Researcher: Which surface of the target, the transcriptional regulator BlaI from Actinomycetota, does this 90-residue minibinder cover?

Target: MRRMNGLGDLERAVMDTLWASPTPQTVRQVHEALSRDRSLAYTTVMTVLQRLAKKNLVTQIRDDRAHKYVPTHPREDLVASLMVDALSEADAPGSRHAALVSFVGRVGADEAEALRNALDELEAARGSSDTR

Starting binder: SEEEEEIERKFERYISSFRLFVRNYREAKGNPKKRENFLSALRYMFRGMFKFLEENGLVERAIDYLKRNSKDPEAIRLFYELKREYKREQ

The two are predicted to dock like this:
């Protein structure tokens, strides 16, 4: 069974805590934030942070007192990666095209315009187009 | 005032964190992938830091602080590089 965000529930809660924090956080700081809503062992939080670091979703910053953790990428980068992964679930050539058209139809007009602008920039960078 | 004291504490936290990043980035010399990861993470934090500095009129103070308290050209060089990238994204 595959999760849509690519993260387990606790991994996501840790990432959400880090994305909401303005500066790098220690294991204790993450544990304190999550313990408001959950009964968690300190070592469980430490293990999750180490796993996320192995996945390159967080970066460990060495500090003389206690190591700290920070997201390696903003949330939107993880979301983009999950979108690409989801598109790979299409198993036929036309299916990927149909999925993209459906996606564009389901986002808002602002997002569709942003996509159009990004595509225009990409085509300009190639220096050629087979259009009319 | 209490709001001014909180702004000062947040400024100190951001500056301390930035210097910690620069130290870690320097210590990853010879490991290009690790340096890329540190730079990516620093870029993430810098967006919030620079917005905070701008909103509170603290950008020049941050620059002056880094010049006075770091002899490392990496710290001020990275600050300016990240500022330029931030402004390009606006």
């Amino acid at each position: 069974m595959r999760r849509m965000n690519g993260l387990g529930d606790l991994e996501r809660a840790v990432m959400d805590t880090l994305w909401a924090s303005p500066t790098p956080q220690t294991v204790r700081q993450v544990h304190e934030a999550l313990s408001r809503d959950r009964s968690l062992a300190y070592t469980t939080v430490m293990t999750v942070l180490q796993r996320l670091a192995k996945k390159n979703l967080v970066t460990q910053i060495r500090d003389d007192r206690a190591h700290k953790y920070v997201p390696t990428h903003p949330r939107e980068d993880l979301v983009a990666s999950l979108m690409v992964d989801a598109l790979s679930e299409a198993d036929a050539p036309g299916s990927r095209h149909a999925a993209l058209v459906s996606f564009v139809g389901r986002v808002g007009a602002d997002e569709a315009e942003a996509l159009r602008n990004a595509l225009d920039e990409l085509e300009a960078a190639r220096g050629s187009s087979d259009t009319r | 005032s209490e709001e001014e004291e909180e702004i000062e504490r947040k400024f100190e936290r951001y500056i301390s964190s930035f210097r910690l990043f620069v130290r870690n980035y320097r210590e990853a010399k010879g490991n290009p992938k690790k340096r890329e990861n540190f730079l990516s993470a620093l870029r993430y934090m810098f967006r919030g830091m620079f917005k905070f500095l701008e909103e509170n009129g603290l950008v020049e103070r941050a620059i002056d602080y880094l010049k006075r308290n770091s002899k490392d050209p990496e710290a001020i060089r990275l600050f300016y590089e990240l500022k330029r990238e931030y402004k390009r994204e606006q």

Modeller: Its first two helices cover the target's strand from Thr59 to Ile61, the loop from Pro22 to Pro24, and a patch around Trp19 and Pro71. All structures and outcomes here are computed, not measured.

Researcher: Binder Phe38 rests against target Thr59 and Ile61. What is the net effect of F38Q?

Modeller: A predicted gain in binding, making this the best design so far. Gln38 hydrogen-bonds to the backbone of target Gln60, probably satisfying a polar group that a phenyl ring cannot.

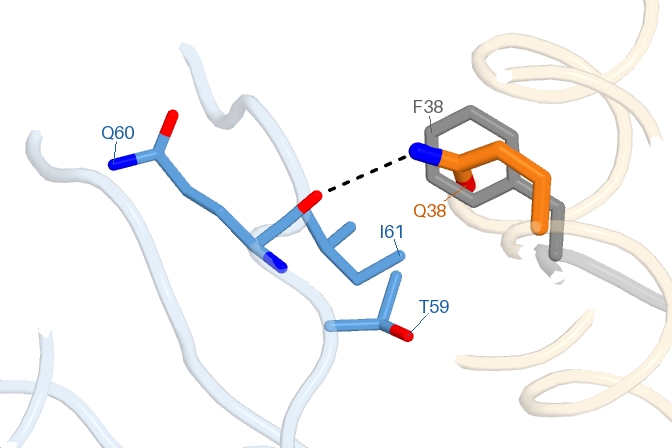
F38Q beside target Thr59, Gln60 and Ile61, with the old side chain gray, the new one orange and target residues blue. Dashes in these pictures mark polar contacts in a single prediction; the text goes by what most predictions agree on, which may be fewer bonds.

Researcher: Binder Leu20 lies against target Ile61 and Asp63. How would binding shift with L20H?

Modeller: It would likely weaken sharply. No reliable pose emerges, though histidine may be too polar to cover Ile61.

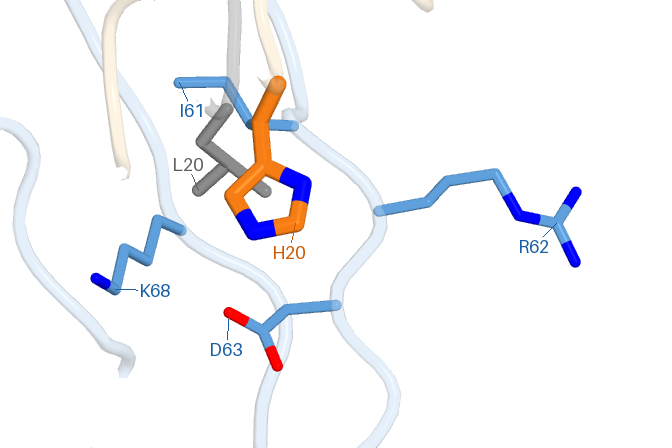
L20H near target Ile61, Arg62, Asp63 and Lys68.

Researcher: Does L20Y, replacing the same leucine, strengthen the hold?

Modeller: No, predicted binding gets far weaker, and the binder's placement is uncertain. A bulky ring may not fit there.

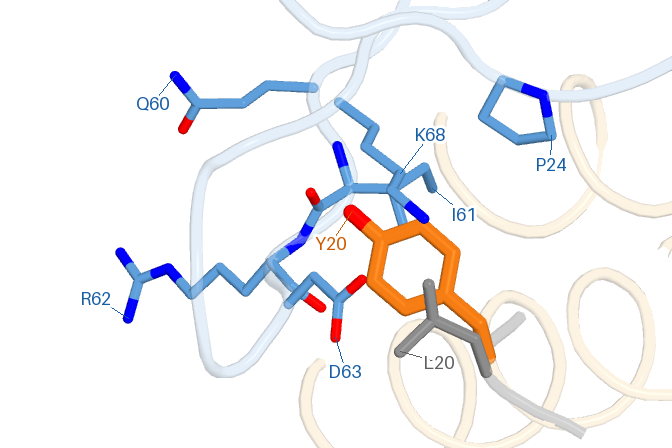
L20Y overlaid on the earlier pose, near target Ile61, Asp63 and Lys68.

Researcher: Binder Asn24 touches target Ile61 and Arg62, hydrogen-bonding to the latter's backbone. Does the N24A variant bind more tightly?

Modeller: No, modelled binding is much weaker, with no dependable pose. Alanine's side chain cannot make that bond, a plausible cause.

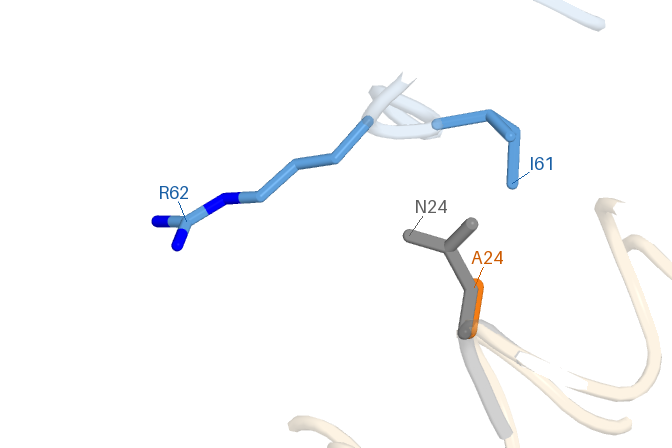
N24A overlaid on the earlier pose, beside target Ile61 and Arg62.

Researcher: Binder Arg23 forms a salt bridge with target Asp64, Lys34 sits near the target's like-charged Arg62, and Gln38 has its backbone bond. What do R23Q, K34Q and Q38E do together?

Modeller: They bring a large predicted loss. The new contacts are uncertain; losing the bridge or disturbing the backbone bond could contribute, but no substitution can be singled out.

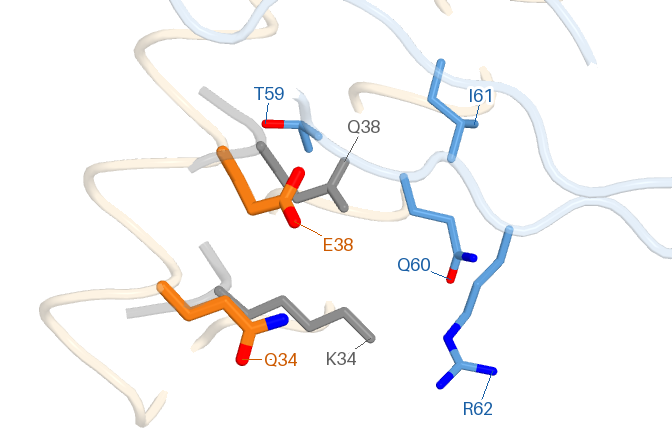
Q38E and K34Q near target Thr59 through Arg62.

Researcher: Binder Phe21 contacts target Pro24, Ile61 and Val70; Ser40 grazes target Thr72 and His73; Tyr44 covers target Trp19, Val70, Pro71, His73 and Pro74. How would binding respond to F21N, S40G and Y44M?

Modeller: It would probably weaken greatly. With no trustworthy pose, I can only infer that removing both rings sacrifices nonpolar contact, while glycine may loosen the helix.

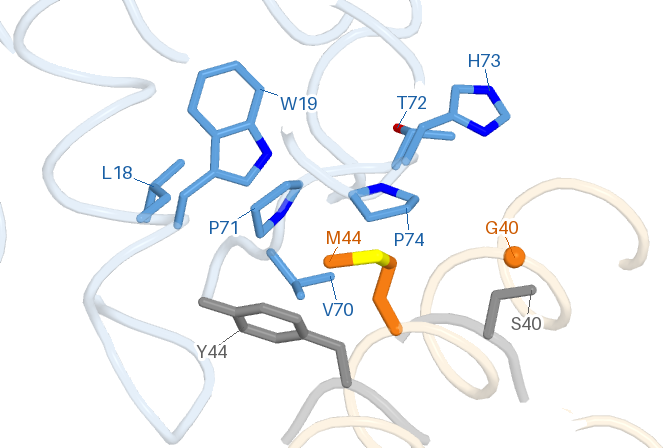
Y44M and S40G near target Trp19 and Val70 through Pro74.

Researcher: Binder Ala41 sits against target Thr59. Does A41M, with F21S and K34N at positions already described, strengthen binding?

Modeller: No, it is expected to get far weaker, and no convincing arrangement appears. Serine may leave target Ile61 uncovered, or methionine may crowd Thr59.

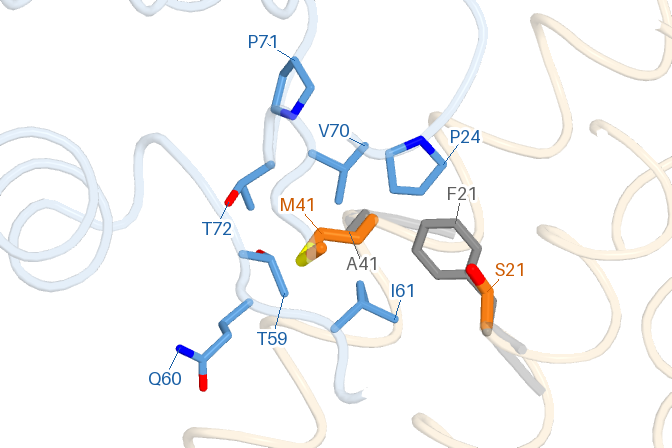
A41M and F21S overlaid on the earlier pose, near target Pro24, Thr59, Ile61 and Val70.

Researcher: R23H alone replaces the arginine paired with target Asp64. Is binding tighter?

Modeller: No, it is predicted to be much weaker. His23 makes no lasting target contact, probably being too short and too rarely charged to keep the bridge.

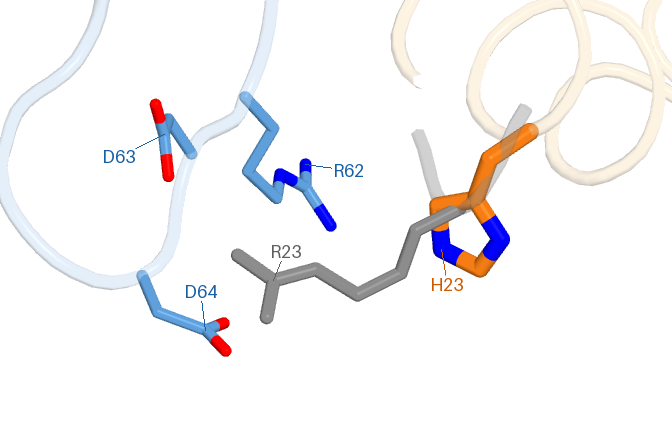
R23H near target Arg62, Asp63 and Asp64.

Researcher: What is the net effect of F21I, replacing the ring against target Pro24, Ile61 and Val70?

Modeller: A computed gain, so it joins F38Q in the best design so far. Ile21 nestles against target Ile61, where a compact hydrophobic group may fit better. Binder Arg23 loses its salt bridge, so that bridge is dispensable here and may not fully explain R23H.

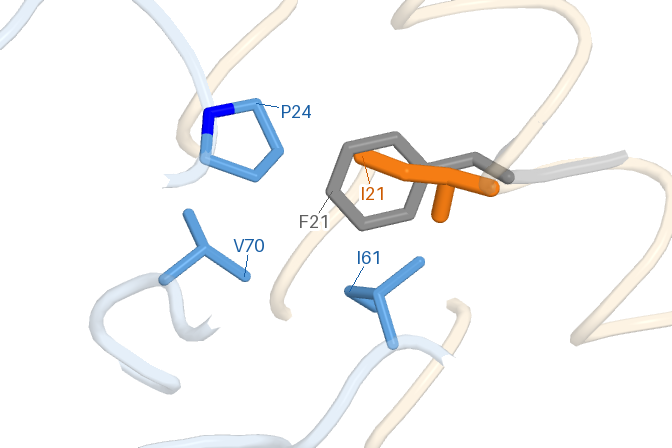
F21I beside target Pro24, Ile61 and Val70.

Researcher: Binder Glu5, in the first helix, has no stable target contact. Would E5R shift binding?

Modeller: Probably not, by the prediction. Arg5 also stays off the target. A salt bridge appears between binder Glu27 and target Arg62 without evident benefit, and Glu5 stays.

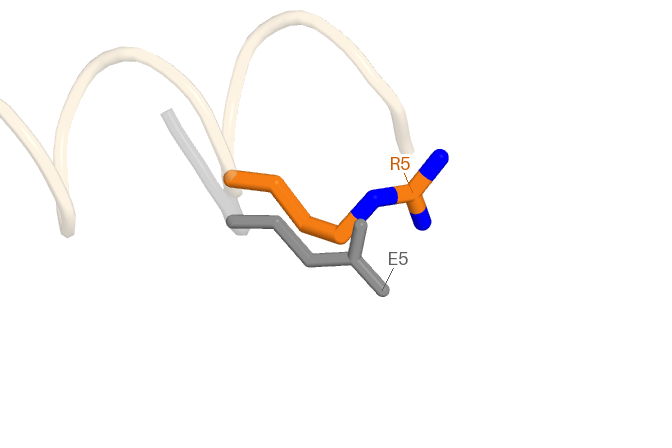
E5R, with no target residue close enough to draw.

Researcher: Does K34E, reversing the positive charge near target Arg62, strengthen the hold?

Modeller: No, predicted binding stays roughly where it was, so Lys34 remains. Glu34 only brushes target Gln60, and the original repulsion presumably costs little.

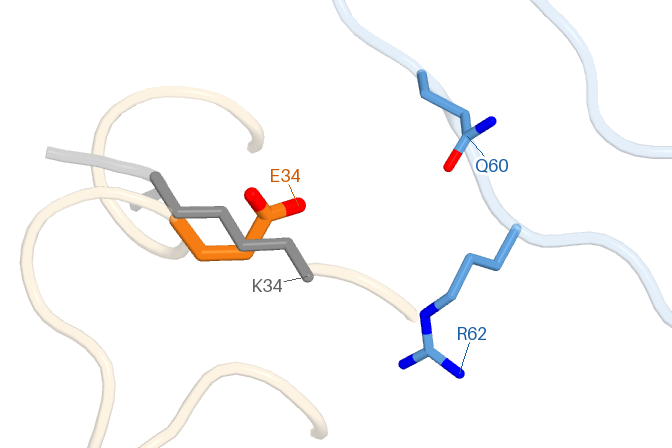
K34E near target Gln60 and Arg62.

Researcher: Binder Leu20 meets target Ile61 and Asp63, Asn31 lies in a binder loop without persistent contact, and Lys33 skims target Asn56. Does the variant with L20D, N31D and K33E bind more tightly?

Modeller: No, modelled binding is weaker. Asp20 puts negative charge beside target Asp63, while Asp31 and Glu33 hold nothing on the target. Repulsion is a plausible cause, though not isolated, and a new hydrogen bond from binder Arg23 to the target's Arg62 backbone does not compensate.

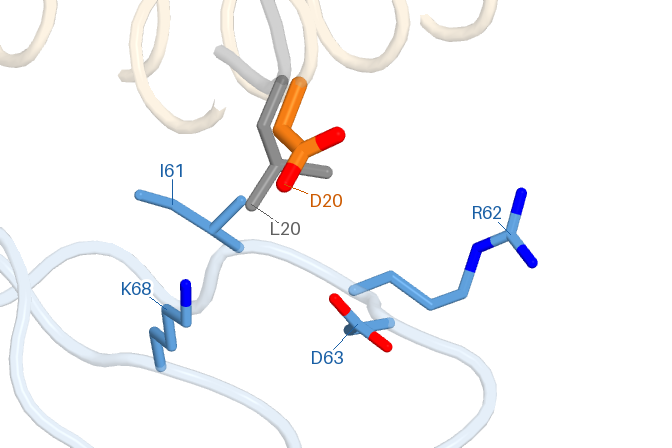
L20D near target Ile61, Arg62, Asp63 and Lys68.

Researcher: What is the net result of N24T, replacing the asparagine bonded to target Arg62?

Modeller: A predicted loss. Thr24 only grazes target Ile61 and Arg62, and the backbone bond disappears. Although binder Arg47 gains a salt bridge with target Glu76, asparagine's reach seems to matter more.

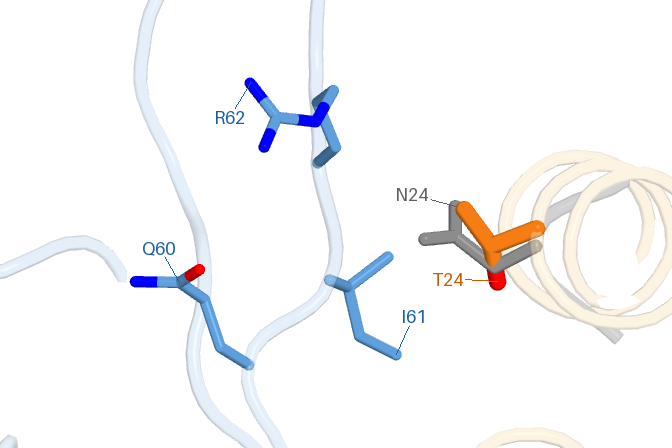
N24T beside target Gln60, Ile61 and Arg62.

Researcher: Binder Met45 lightly touches target Pro22 and Pro24, while the binder's Ser16 and Ile63, in its first and third helices, lack steady target contacts. How would S16E, M45F and I63E shift binding?

Modeller: It would probably strengthen, and all three enter the best design so far. Phe45 presses against target Thr23 and Pro24, and neither glutamate engages the target. Binder Gln38 gains contact with target Thr59, while binder Tyr44 loses a hydrogen bond to the target's Trp19 backbone. A ring against proline could explain the predicted gain, but the substitutions are not tested separately.

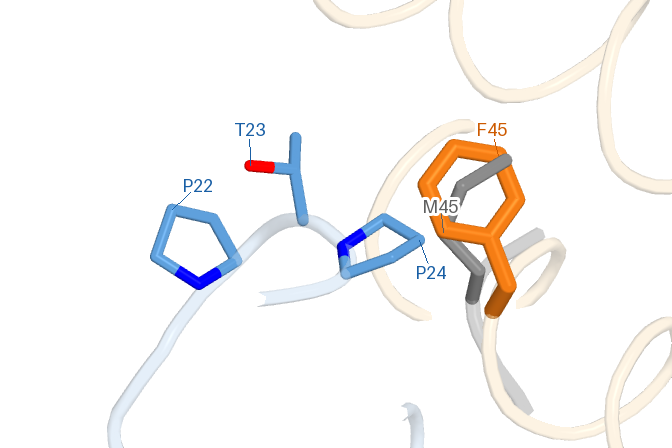
M45F beside target Pro22, Thr23 and Pro24.

Researcher: Binder Asn37 touches and hydrogen-bonds to target Asn56. Does N37F strengthen binding?

Modeller: No, computed binding stays about level, and Asn37 is kept. Phe37 still leans on Asn56, perhaps offsetting the lost bond with a broader surface.

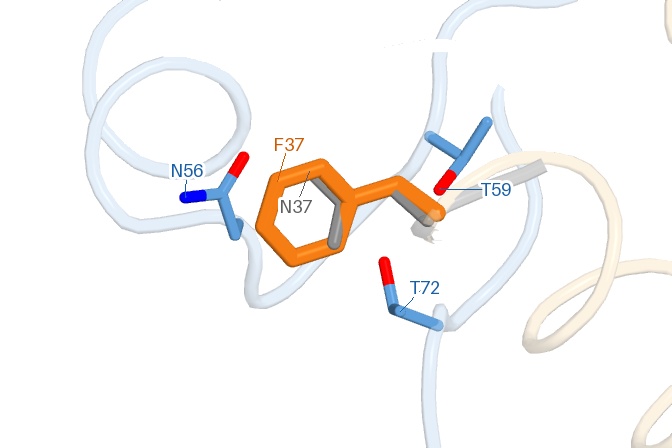
N37F near target Asn56, Thr59 and Thr72.

Researcher: Binder Arg23 now lacks a regular target partner. Does the R23K variant bind more tightly?

Modeller: No, predicted binding is essentially unchanged, so arginine stays. Lys23 finds no partner either, and preserving the charge presumably disturbs little.

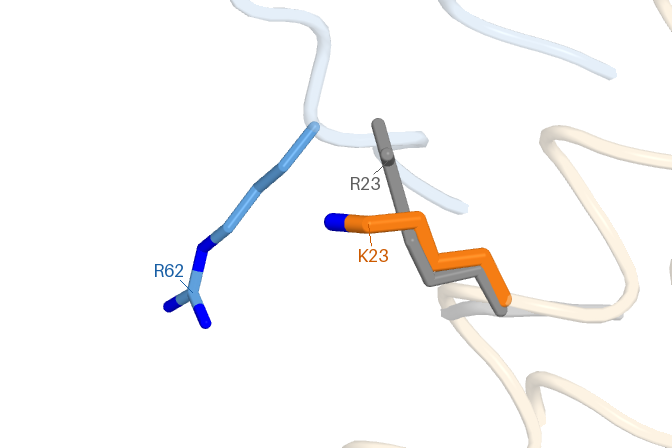
R23K near target Arg62.

Researcher: Binder Arg13 just reaches target Thr23. What is the net effect of R13Q?

Modeller: None is predicted, and it is not carried forward. Gln13 makes the same glancing contact, suggesting a peripheral position.

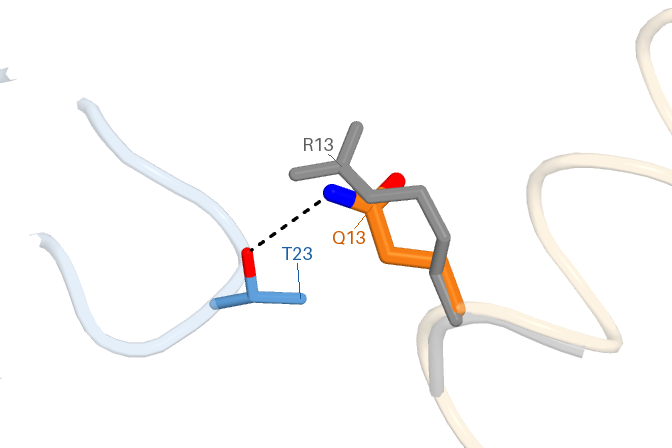
R13Q near target Thr23.

Researcher: How would binding shift with L20I, at the leucine against target Ile61 and Asp63?

Modeller: It would probably not shift, so leucine remains. Ile20 only skims target Ile61, Arg62 and Asp63, yet the predictions tolerate it, suggesting that aliphatic character and size matter more than exact shape.

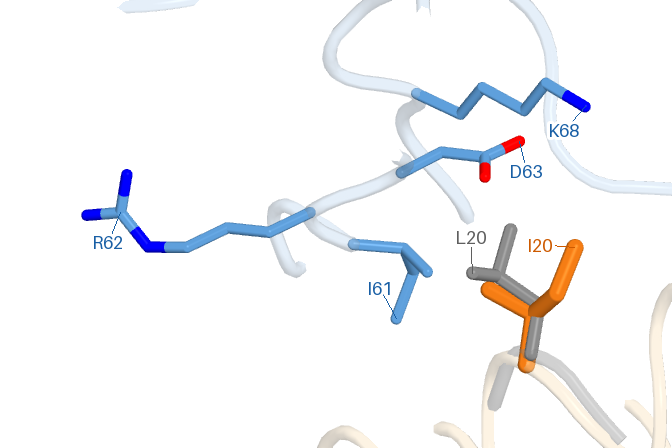
L20I near target Ile61, Arg62, Asp63 and Lys68.

Researcher: Binder Tyr14 covers target Pro22 and Thr23, while Asn24 and Gln38 bond to the target's backbone. Do Y14D, N24Y and Q38A strengthen the hold?

Modeller: No, predicted binding gets far weaker. Asp14 scarcely reaches that loop, Tyr24 lies on target Thr59 and Ile61, and Ala38 loses steady contact. Binder Ser17 and Phe45 also come away from target Thr23. Losing both backbone bonds along with loop packing probably adds up.

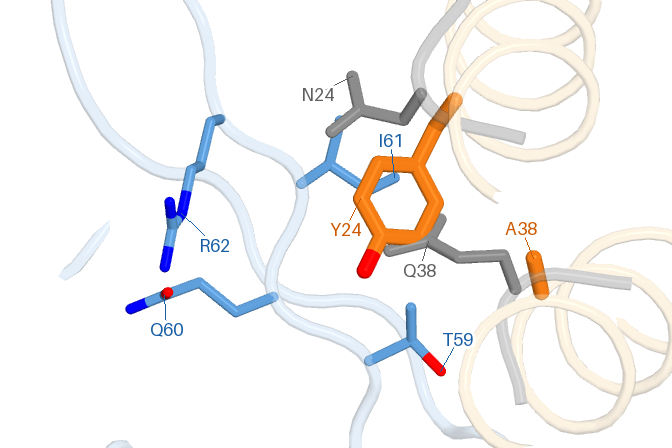
N24Y and Q38A near target Thr59 through Arg62.

Researcher: Which design is best overall?

Modeller: The one carrying S16E, F21I, F38Q, M45F and I63E. It is predicted to bind far better than the start, with a confidently modelled interface.

Its sequence: SEEEEEIERKFERYIESFRLIVRNYREAKGNPKKRENQLSALRYFFRGMFKFLEENGLVERAEDYLKRNSKDPEAIRLFYELKREYKREQ

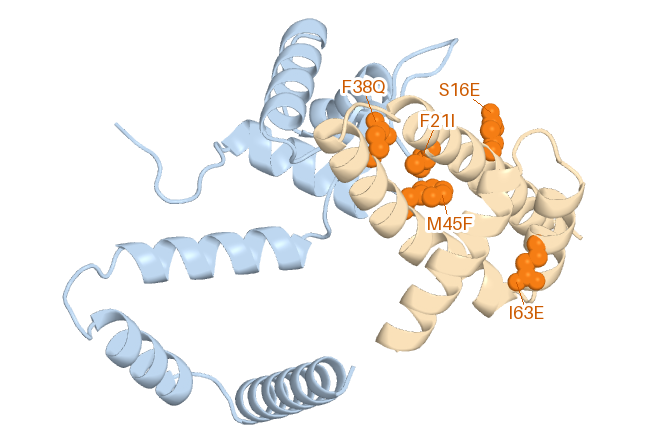
The final complex, with the target pale blue, the binder pale orange and side chains that differ from the start as orange spheres.

Researcher: What does this target want from a binder?

Modeller: The predictions favor medium-sized aliphatic side chains against target Ile61: leucine or isoleucine at binder position 20, and isoleucine at 21. Beside them they favor the amides of Asn24 and Gln38, which reach the target's backbone at Arg62 and Gln60.

The favored design also lays Tyr14 and Phe45 on the target's Pro22 to Pro24 loop, Tyr44 on its Trp19 patch, and a small Ala41 against its Thr59, although those positions change only in combinations.

The predictions argue against rings or negative charge at binder position 20, replacing Asn24, histidine at 23 and, less certainly, small polar residues at 21. Changing peripheral charges at 5, 13 or 34 offers no expected gain.